The target was an acyl-CoA thioesterase from Aliidongia.

Target sequence: MSSAGFAPPALDPTDRASYHDWVEDVLRYGDVDRQNHVNNVVFASFFENGRVHFLDTVVRPLIEPTDLFALVKITVEFRHEMHHPGTAAVGTRLARLGRSSVAFAQGLFNEGRCVAIAESIVVLMDGENRKSKPWPDEAAVVLQRLADGAA

Starting minibinder sequence: MRERVRLRAVVEVGGRRLTLTLEIDDVSPEERRKLEGAFKIAVFFFRFALQRGEPTREDLEDILEILRAYLSGGLRPYAQEIVDALERALREAR

The predicted pose of the binder on its target:
Amino acid sequence: MSSAGFAPPALDPTDRASYHDWVEDVLRYGDVDRQNHVNNVVFASFFENGRVHFLDTVVRPLIEPTDLFALVKITVEFRHEMHHPGTAAVGTRLARLGRSSVAFAQGLFNEGRCVAIAESIVVLMDGENRKSKPWPDEAAVVLQRLADGAA
Amino acid sequence: MRERVRLRAVVEVGGRRLTLTLEIDDVSPEERRKLEGAFKIAVFFFRFALQRGEPTREDLEDILEILRAYLSGGLRPYAQEIVDALERALREAR
């Protein structure tokens, strides 16, 4: 049975035009190994900054102040090494909305090229009992529109 | 606590550079956060419309509807003010 209904458009995760929420960070001397390669763990922290920026700015006002987010899955494709000095820019968009979750698609850019892409799933949690909870109805409408894009 | 909120974004699409600004007085910190989110949502969809060419009346009406779903209570009238800022940016870029 194919999924009927509204499917999000396919986007090229390596294209800057796929993303509309951006965070830029400066690469630190401490981020590199002896060969001047930025540690792969540091890539994940850049992606985290992008997710946090989107969640804090857009999503947080739609939910209870005590609600929490939990990262439950992240997949990273490393495409190119980064070197100090320089900057890293993370683009973020919503890819899908679940009942209690949201999937992000992200690209990491350095020196004008995509050096990594990521997909991740974040779950909305009740801050008191730490169990997942569904998005409030009003939040789900807005978040679904953001996941669907301008269509 | 009451404060002034300045909402500002620069959108660059297809060689066009549009500056969007809006000032809103007398808002609480919680209201500020909600207005900042609404403005970001508006800019997000506005950028999509610009990528397809000139934003249509229907594009702006869709943005207004989304903002009215995002904003509630005393903040809901600001949905139109945000859309007015988008229209102003379009006029100034011509």
């Amino acid at each position: 049975m194919s999924s009927a209904g509204f499917a999000p458009p396919a986007l090229d995760p390596t294209d800057r035009a796929s993303y509309h929420d951006w965070v830029e960070d400066v690469l630190r001397y401490g981020d590199v190994d002896r060969q001047n390669h930025v540690n792969n763990v540091v890539f994940a922290s850049f992606f985290e900054n992008g997710r946090v920026h989107f969640l804090d700015t857009v999503v947080r006002p739609l939910i209870e102040p005590t609600d929490l987010f939990a990262l439950v899955k992240i997949t990273v494709e490393f495409r190119h090494e980064m070197h100090h000095p320089g900057t890293a820019a993370v683009g973020t968009r919503l890819a899908r909305l679940g009942r209690s979750s949201v999937a992000f698609a992200q690209g990491l850019f350095n020196e004008g090229r995509c050096v990594a892409i990521a997909e991740s799933i974040v779950v909305l949690m009740d801050g008191e009992n730490r169990k997942s909870k569904p998005w409030p109805d009003e939040a789900a409408v807005v978040l679904q529109r953001l996941a669907d894009g301008a269509a | 606590m009451r404060e002034r909120v300045r909402l500002r974004a620069v959108v660059e699409v297809g060689g066009r550079r549009l500056t969007l600004t809006l000032e809103i007085d007398d808002v609480s910190p919680e209201e500020r956060r909600k207005l900042e989110g609404a403005f970001k949502i508006a800019v997000f969809f506005f950028r999509f419309a610009l990528q397809r060419g000139e934003p249509t009346r229907e594009d702006l009406e869709d943005i207004l509807e989304i903002l009215r779903a995002y904003l509630s209570g005393g903040l809901r009238p600001y949905a139109q003010e945000i859309v007015d800022a988008l229209e102003r940016a379009l006029r100034e870029a011509r």

Nothing here was measured at the bench: the structures and the effects on binding were all computational predictions.

The first candidate carried A69W, a change predicted to make the binder hold the target less strongly. A69, on the binder's second helix, had only grazed the target's V142, and with tryptophan there the complex could not be modelled reliably. The indole may have been too large for the space, and the starting design remained the current lead.

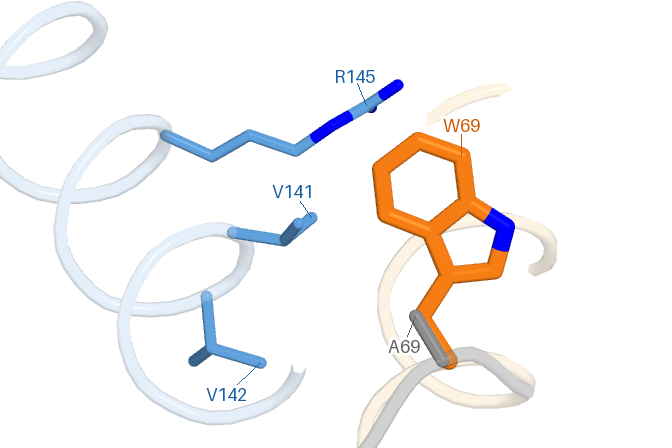
A69W beside target residues V141, V142 and R145, with the old side chain in gray, the new one in orange and the target's residues in blue. These views use one predicted model apiece and draw its polar contacts as dashes; the description keeps to bonds found in a majority of the models.

With I41V in place, the binder was predicted to outperform the current lead by a wide margin. On the first helix, I41 had rested against the target's V58 and L146, whereas valine met V142. The binder's I66 also reached the target's V142, and its R52 reached the target's F6. Two polar links went, from binder K34 to the backbone of target P61 and from binder E65 to target R145. Removing one carbon probably let the helices settle better on the nonpolar surface, and this candidate became the current lead.

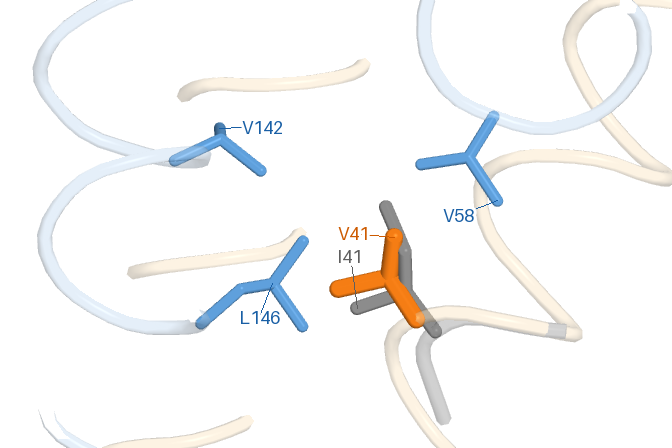
I41V with the target's V58, V142 and L146.

The computed verdict on F48W was sharply reduced binding. F48, on the binder's first helix, had lain over the target's G149, where the lack of a side chain lets a ring approach the backbone. Tryptophan instead contacted the target's H20 and A150, the binder shifted, and its R52 left the target's F6. The larger ring apparently could not fit without disturbing the pose, so phenylalanine stayed.

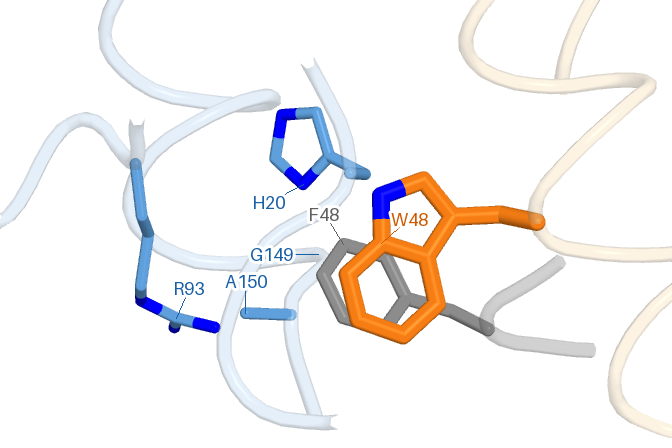
F48W among target residues H20, R93, G149 and A150.

Benchmarked against the current lead, the F44R candidate ranked far lower for predicted binding. F44, also on the first helix, had sat against the target's H20 and L146. Arginine kept both, added F54 and formed a salt bridge with D21, while the binder's K40 lost a hydrogen bond to the target's T57. The new ion pair presumably could not repay the cost of putting a charge in a partly hydrophobic site.

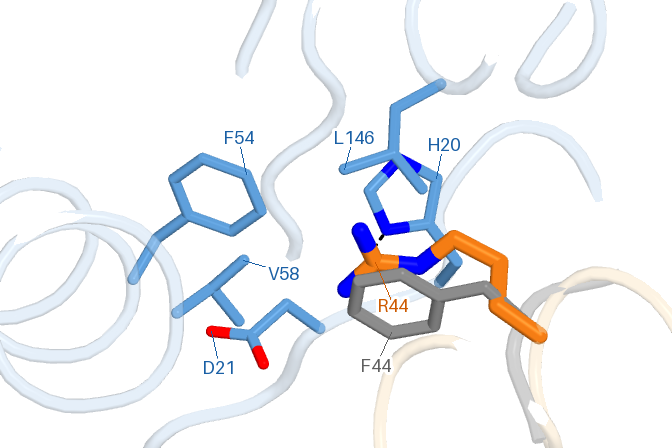
F44R with the target's H20, D21, F54, V58 and L146.

The I66V candidate was expected to bind more avidly than the current lead. At this second-helix position both side chains touched the target's V142, R145 and A151, and the only difference elsewhere was that the binder's R52 lost the target's F6. The contacts did not explain the gain. I66V was carried forward alongside I41V.

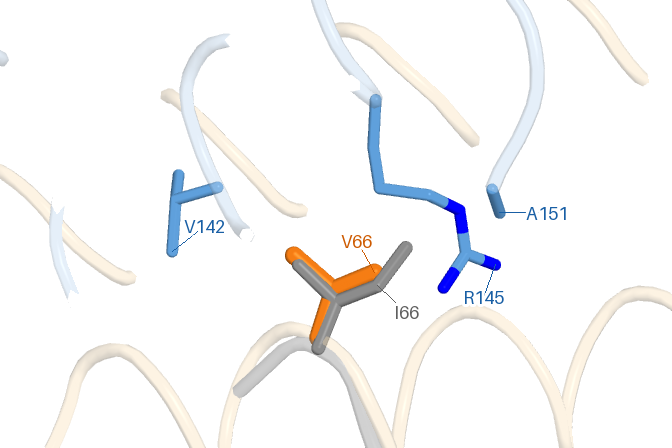
I66V facing target residues V142, R145 and A151.

Next came D62E, which gave a much looser binder than the current lead in the prediction. D62, on the binder's second helix, had leaned on the target's terminal A151. The longer glutamate made a salt bridge with the target's R145 instead, and the binder's F45 and V66 both lost A151 as well. That ion pair seemed a poor exchange for the packing it disturbed, and aspartate was retained.

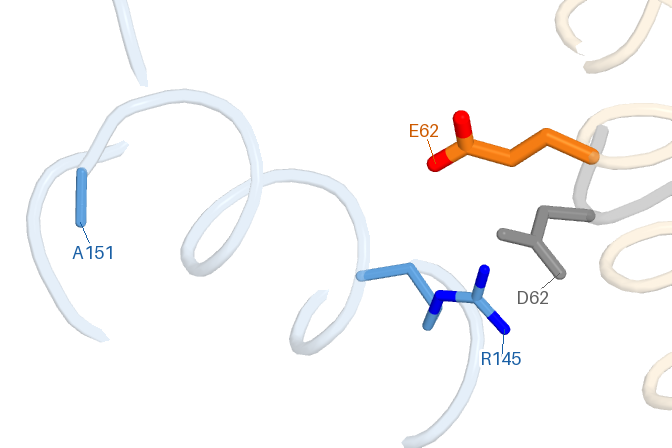
D62E near the target's R145 and A151.

Changing the current lead by A69E was predicted to make it bind far less strongly. Alanine had been in glancing contact with the target's E138, V141 and V142. Glutamate pressed against V141, and the binder's neighbouring Y70 came away from the target's P61. A carboxylate beside two valines and an acidic residue probably paid for both desolvation and repulsion.

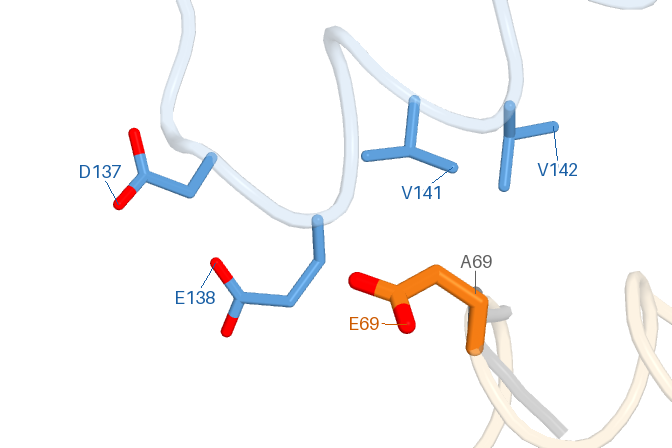
A69E with target residues D137, E138, V141 and V142.

With V66L in place, the modelled binder fell well short of the current lead. Leucine kept valine's contacts with the target's V142 and R145 but lost A151. The binder's D62 and F45 lost that residue too, and the target's A150 passed from binder F45 to F48. Since isoleucine, of the same size, had been tolerated here, the likelier problem was leucine's shape, which branches farther from the backbone.

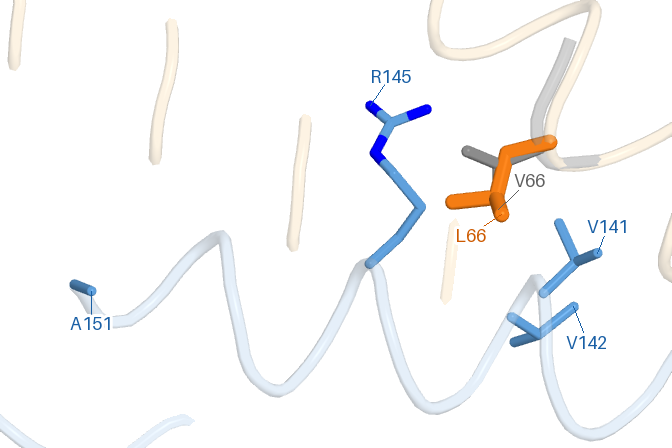
V66L beside the target's V141, V142, R145 and A151.

For Y70W, the predicted verdict was a large loss of binding. Y70, on the binder's second helix, had hydrogen-bonded to the backbone of the target's V58 while nestling among V58, P61, L62 and V142. The tryptophan candidate yielded no trustworthy placement, so its contacts could not be read. An indole would probably struggle to reproduce both the fit of the phenol ring and the position of its hydroxyl.

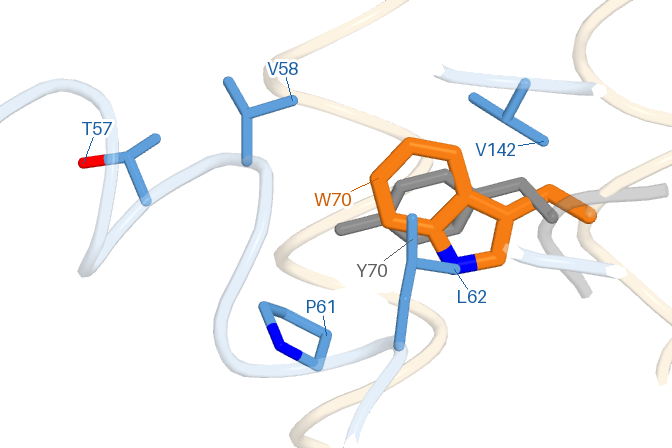
Y70W among target residues T57, V58, P61, L62 and V142.

Set against the current lead, the F44Y candidate ranked much lower for computed binding. Tyrosine preserved the packing with the target's H20 and L146, and added a hydrogen bond to H20 and a contact with D21. However, the binder's K40 lost both its salt bridge to the target's D21 and its contact with V58, and binder F45 left target R145. Accommodating the hydroxyl seemed to cost the neighbours more than it earned.

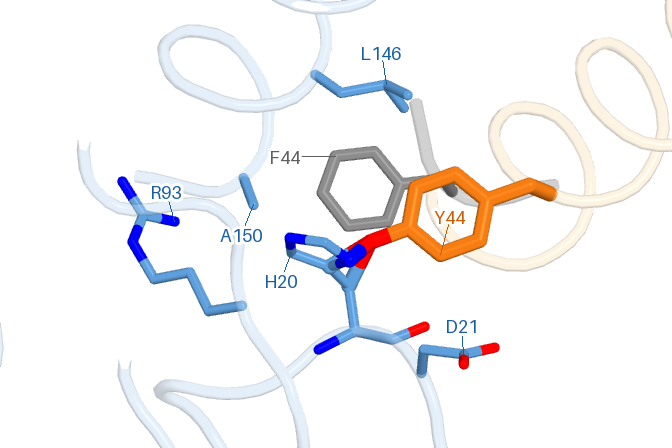
F44Y with the target's H20, D21, R93, L146 and A150.

By prediction, the F45V candidate was likely to bind more avidly than the current lead. F45, on the first helix, had spread across the target's R145, L146, A150 and A151, whereas valine touched only R145. The binder's D62 and V66 gave up the target's A151, but its F48 gained the target's L146. Trimming one ring may have let the other seat better, and contact with the target's terminal residue was evidently dispensable. F45V joined I41V and I66V in the current lead.

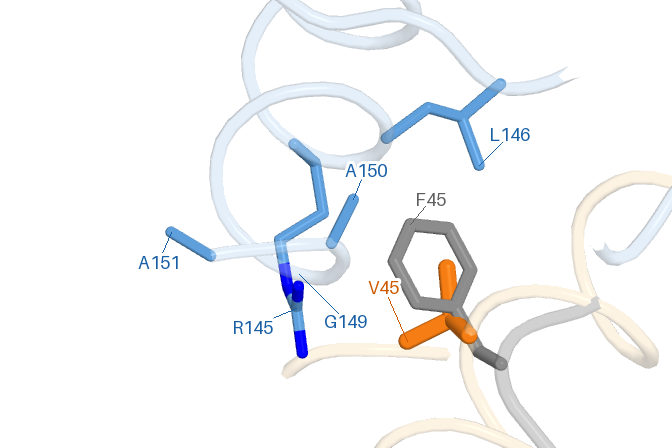
F45V along target residues R145, L146, G149, A150 and A151.

When A69K was evaluated, the result was a far looser predicted binder than the current lead. Alanine by then sat against the target's V141, and with lysine no dependable complex emerged. The target's nearby E138 might have offered a partner, but both charges had now fared badly here, suggesting that a long, charged side chain of either sign was ill suited to this spot.

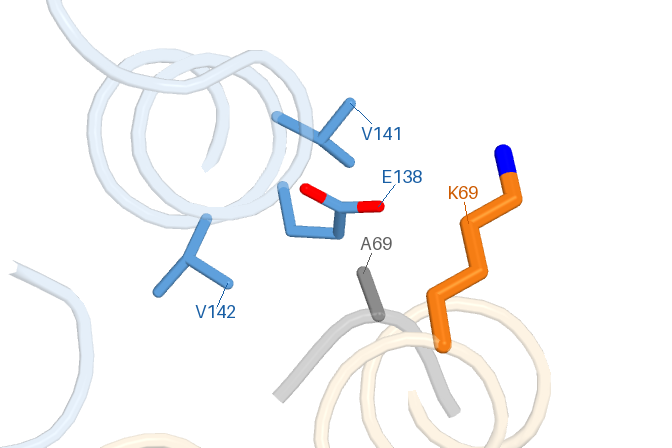
A69K laid onto the earlier design's pose, with the target's E138, V141 and V142.

Given the change V66K, the binder was expected to bind much less strongly. Valine had packed against the target's V142 and R145, while the lysine candidate could not be placed with any certainty. Lysine plausibly spoiled a compact hydrophobic contact and brought a positive charge close to that arginine.

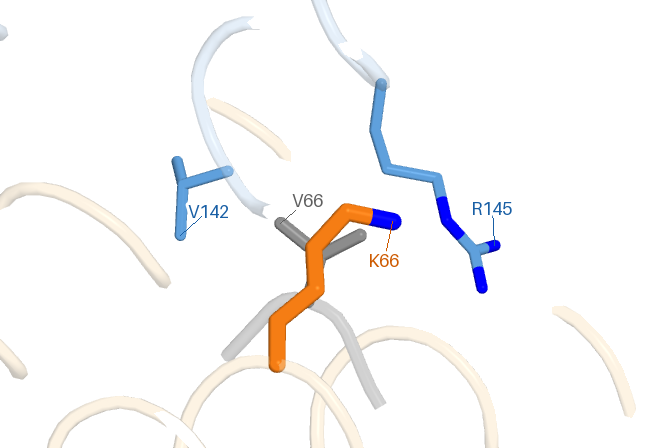
V66K next to target residues V142 and R145.

With F44Y tried again, now alongside V45, the binder greatly underperformed the current lead in the prediction. Phenylalanine had been in contact with the target's H20, D21, F54 and L146, and this time tyrosine gave no reliable binding mode. A smaller neighbour had apparently done nothing to make the hydroxyl acceptable.

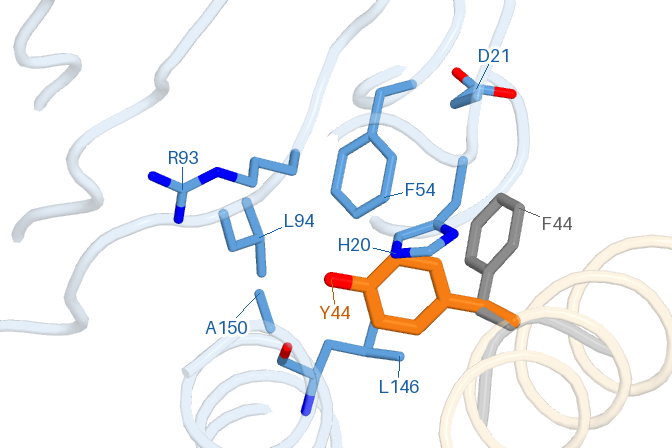
F44Y superimposed on the earlier design's pose, with target residues including H20, D21, F54 and L146.

The verdict on Y70L was a steep fall in predicted binding. Tyrosine had still been donating its hydrogen bond to the backbone of the target's V58 and lying against V58, P61, L62 and V142. The leucine complex was too uncertain to interpret. With both a larger aromatic and a smaller aliphatic residue disfavored, hydrophobicity alone seemed insufficient, although neither change separated the role of the ring from that of the hydroxyl.

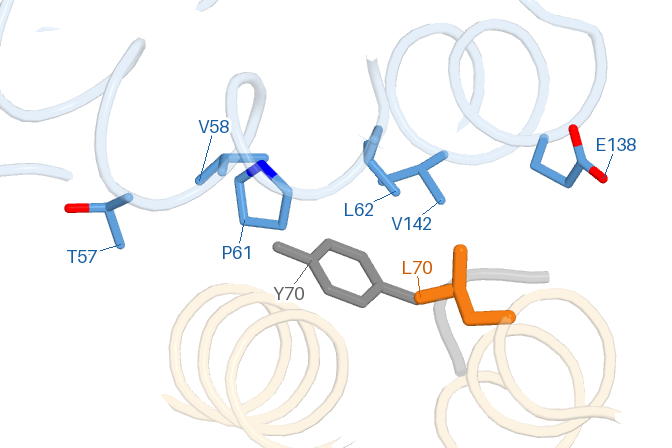
Y70L with target residues including V58, P61, L62 and V142.

Compared with the current lead, the Q51R candidate ranked about equally for predicted binding. Q51, near the end of the binder's first helix, had just brushed the target's A17. Arginine lay against that residue and hydrogen-bonded to its backbone. At the rim of the interface, such a bond may merely have offset the cost of ordering a flexible side chain, and the change was not kept.

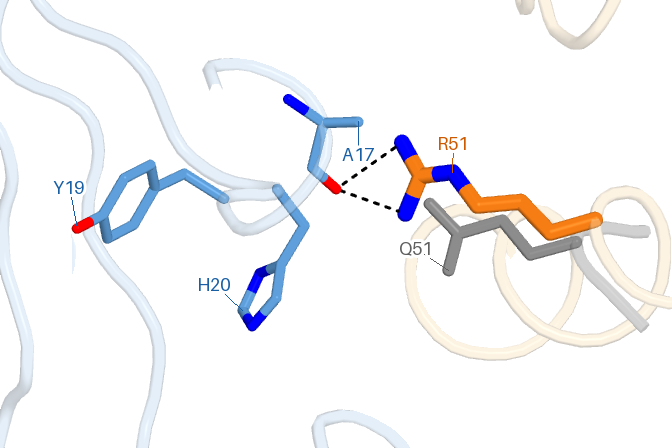
Q51R near the target's A17, Y19 and H20.

The change evaluated next was A69L, and the resulting binder was computed to be looser than the current lead. Leucine retained alanine's contact with the target's V141 and added E138, but the binder's Y70 lost the target's V142. Extra bulk here probably disturbed the adjacent tyrosine. As with tryptophan, the penalty was milder than for the charged residues, but alanine stayed.

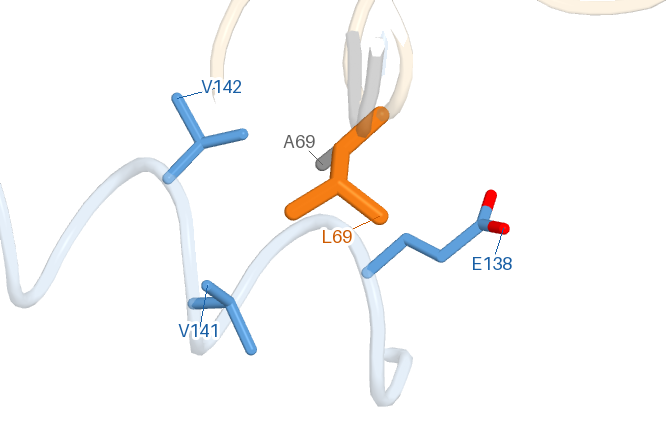
A69L beside target residues E138, V141 and V142.

The best design overall combined I41V, F45V and I66V. It ranked far above the starting design for predicted binding, and its interface was modelled with confidence.

Final sequence: MRERVRLRAVVEVGGRRLTLTLEIDDVSPEERRKLEGAFKVAVFVFRFALQRGEPTREDLEDILEVLRAYLSGGLRPYAQEIVDALERALREAR

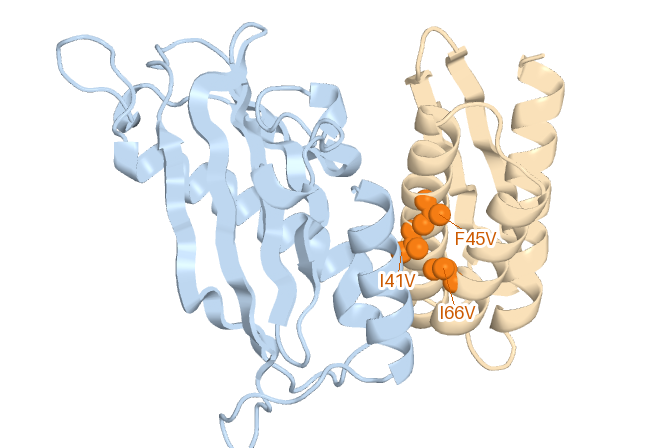
The whole final complex, with the target in pale blue, the binder in pale orange and the side chains changed by I41V, F45V and I66V as orange spheres.

Against this target, the predictions favored two binder helices presenting aromatic anchors among compact nonpolar side chains. The binder's Y70 supplied a ring for the target's V58, P61, L62 and V142, and a hydroxyl for the V58 backbone. Phenylalanine was preferred at binder position 44, against the target's H20, D21, F54 and L146, and at 48, against the target's H20, L146, G149 and A150. Valine was the best residue tried at binder positions 41, 45 and 66, along the target helix bearing V142, R145 and L146, and alanine was best at 69, opposite the target's V141. The binder's K40, though never varied, provided the main polar links, a salt bridge to the target's D21 and hydrogen bonds to its H53 and T57.

The predictions argued against enlarging or replacing the binder's aromatic anchors, adding bulk at 66 or 69, placing charge at 44, 66 or 69, and lengthening D62. None of the changes that introduced a salt bridge or hydrogen bond improved predicted binding. Every gain came from making a hydrophobic side chain smaller while leaving F44, F48 and Y70 in place.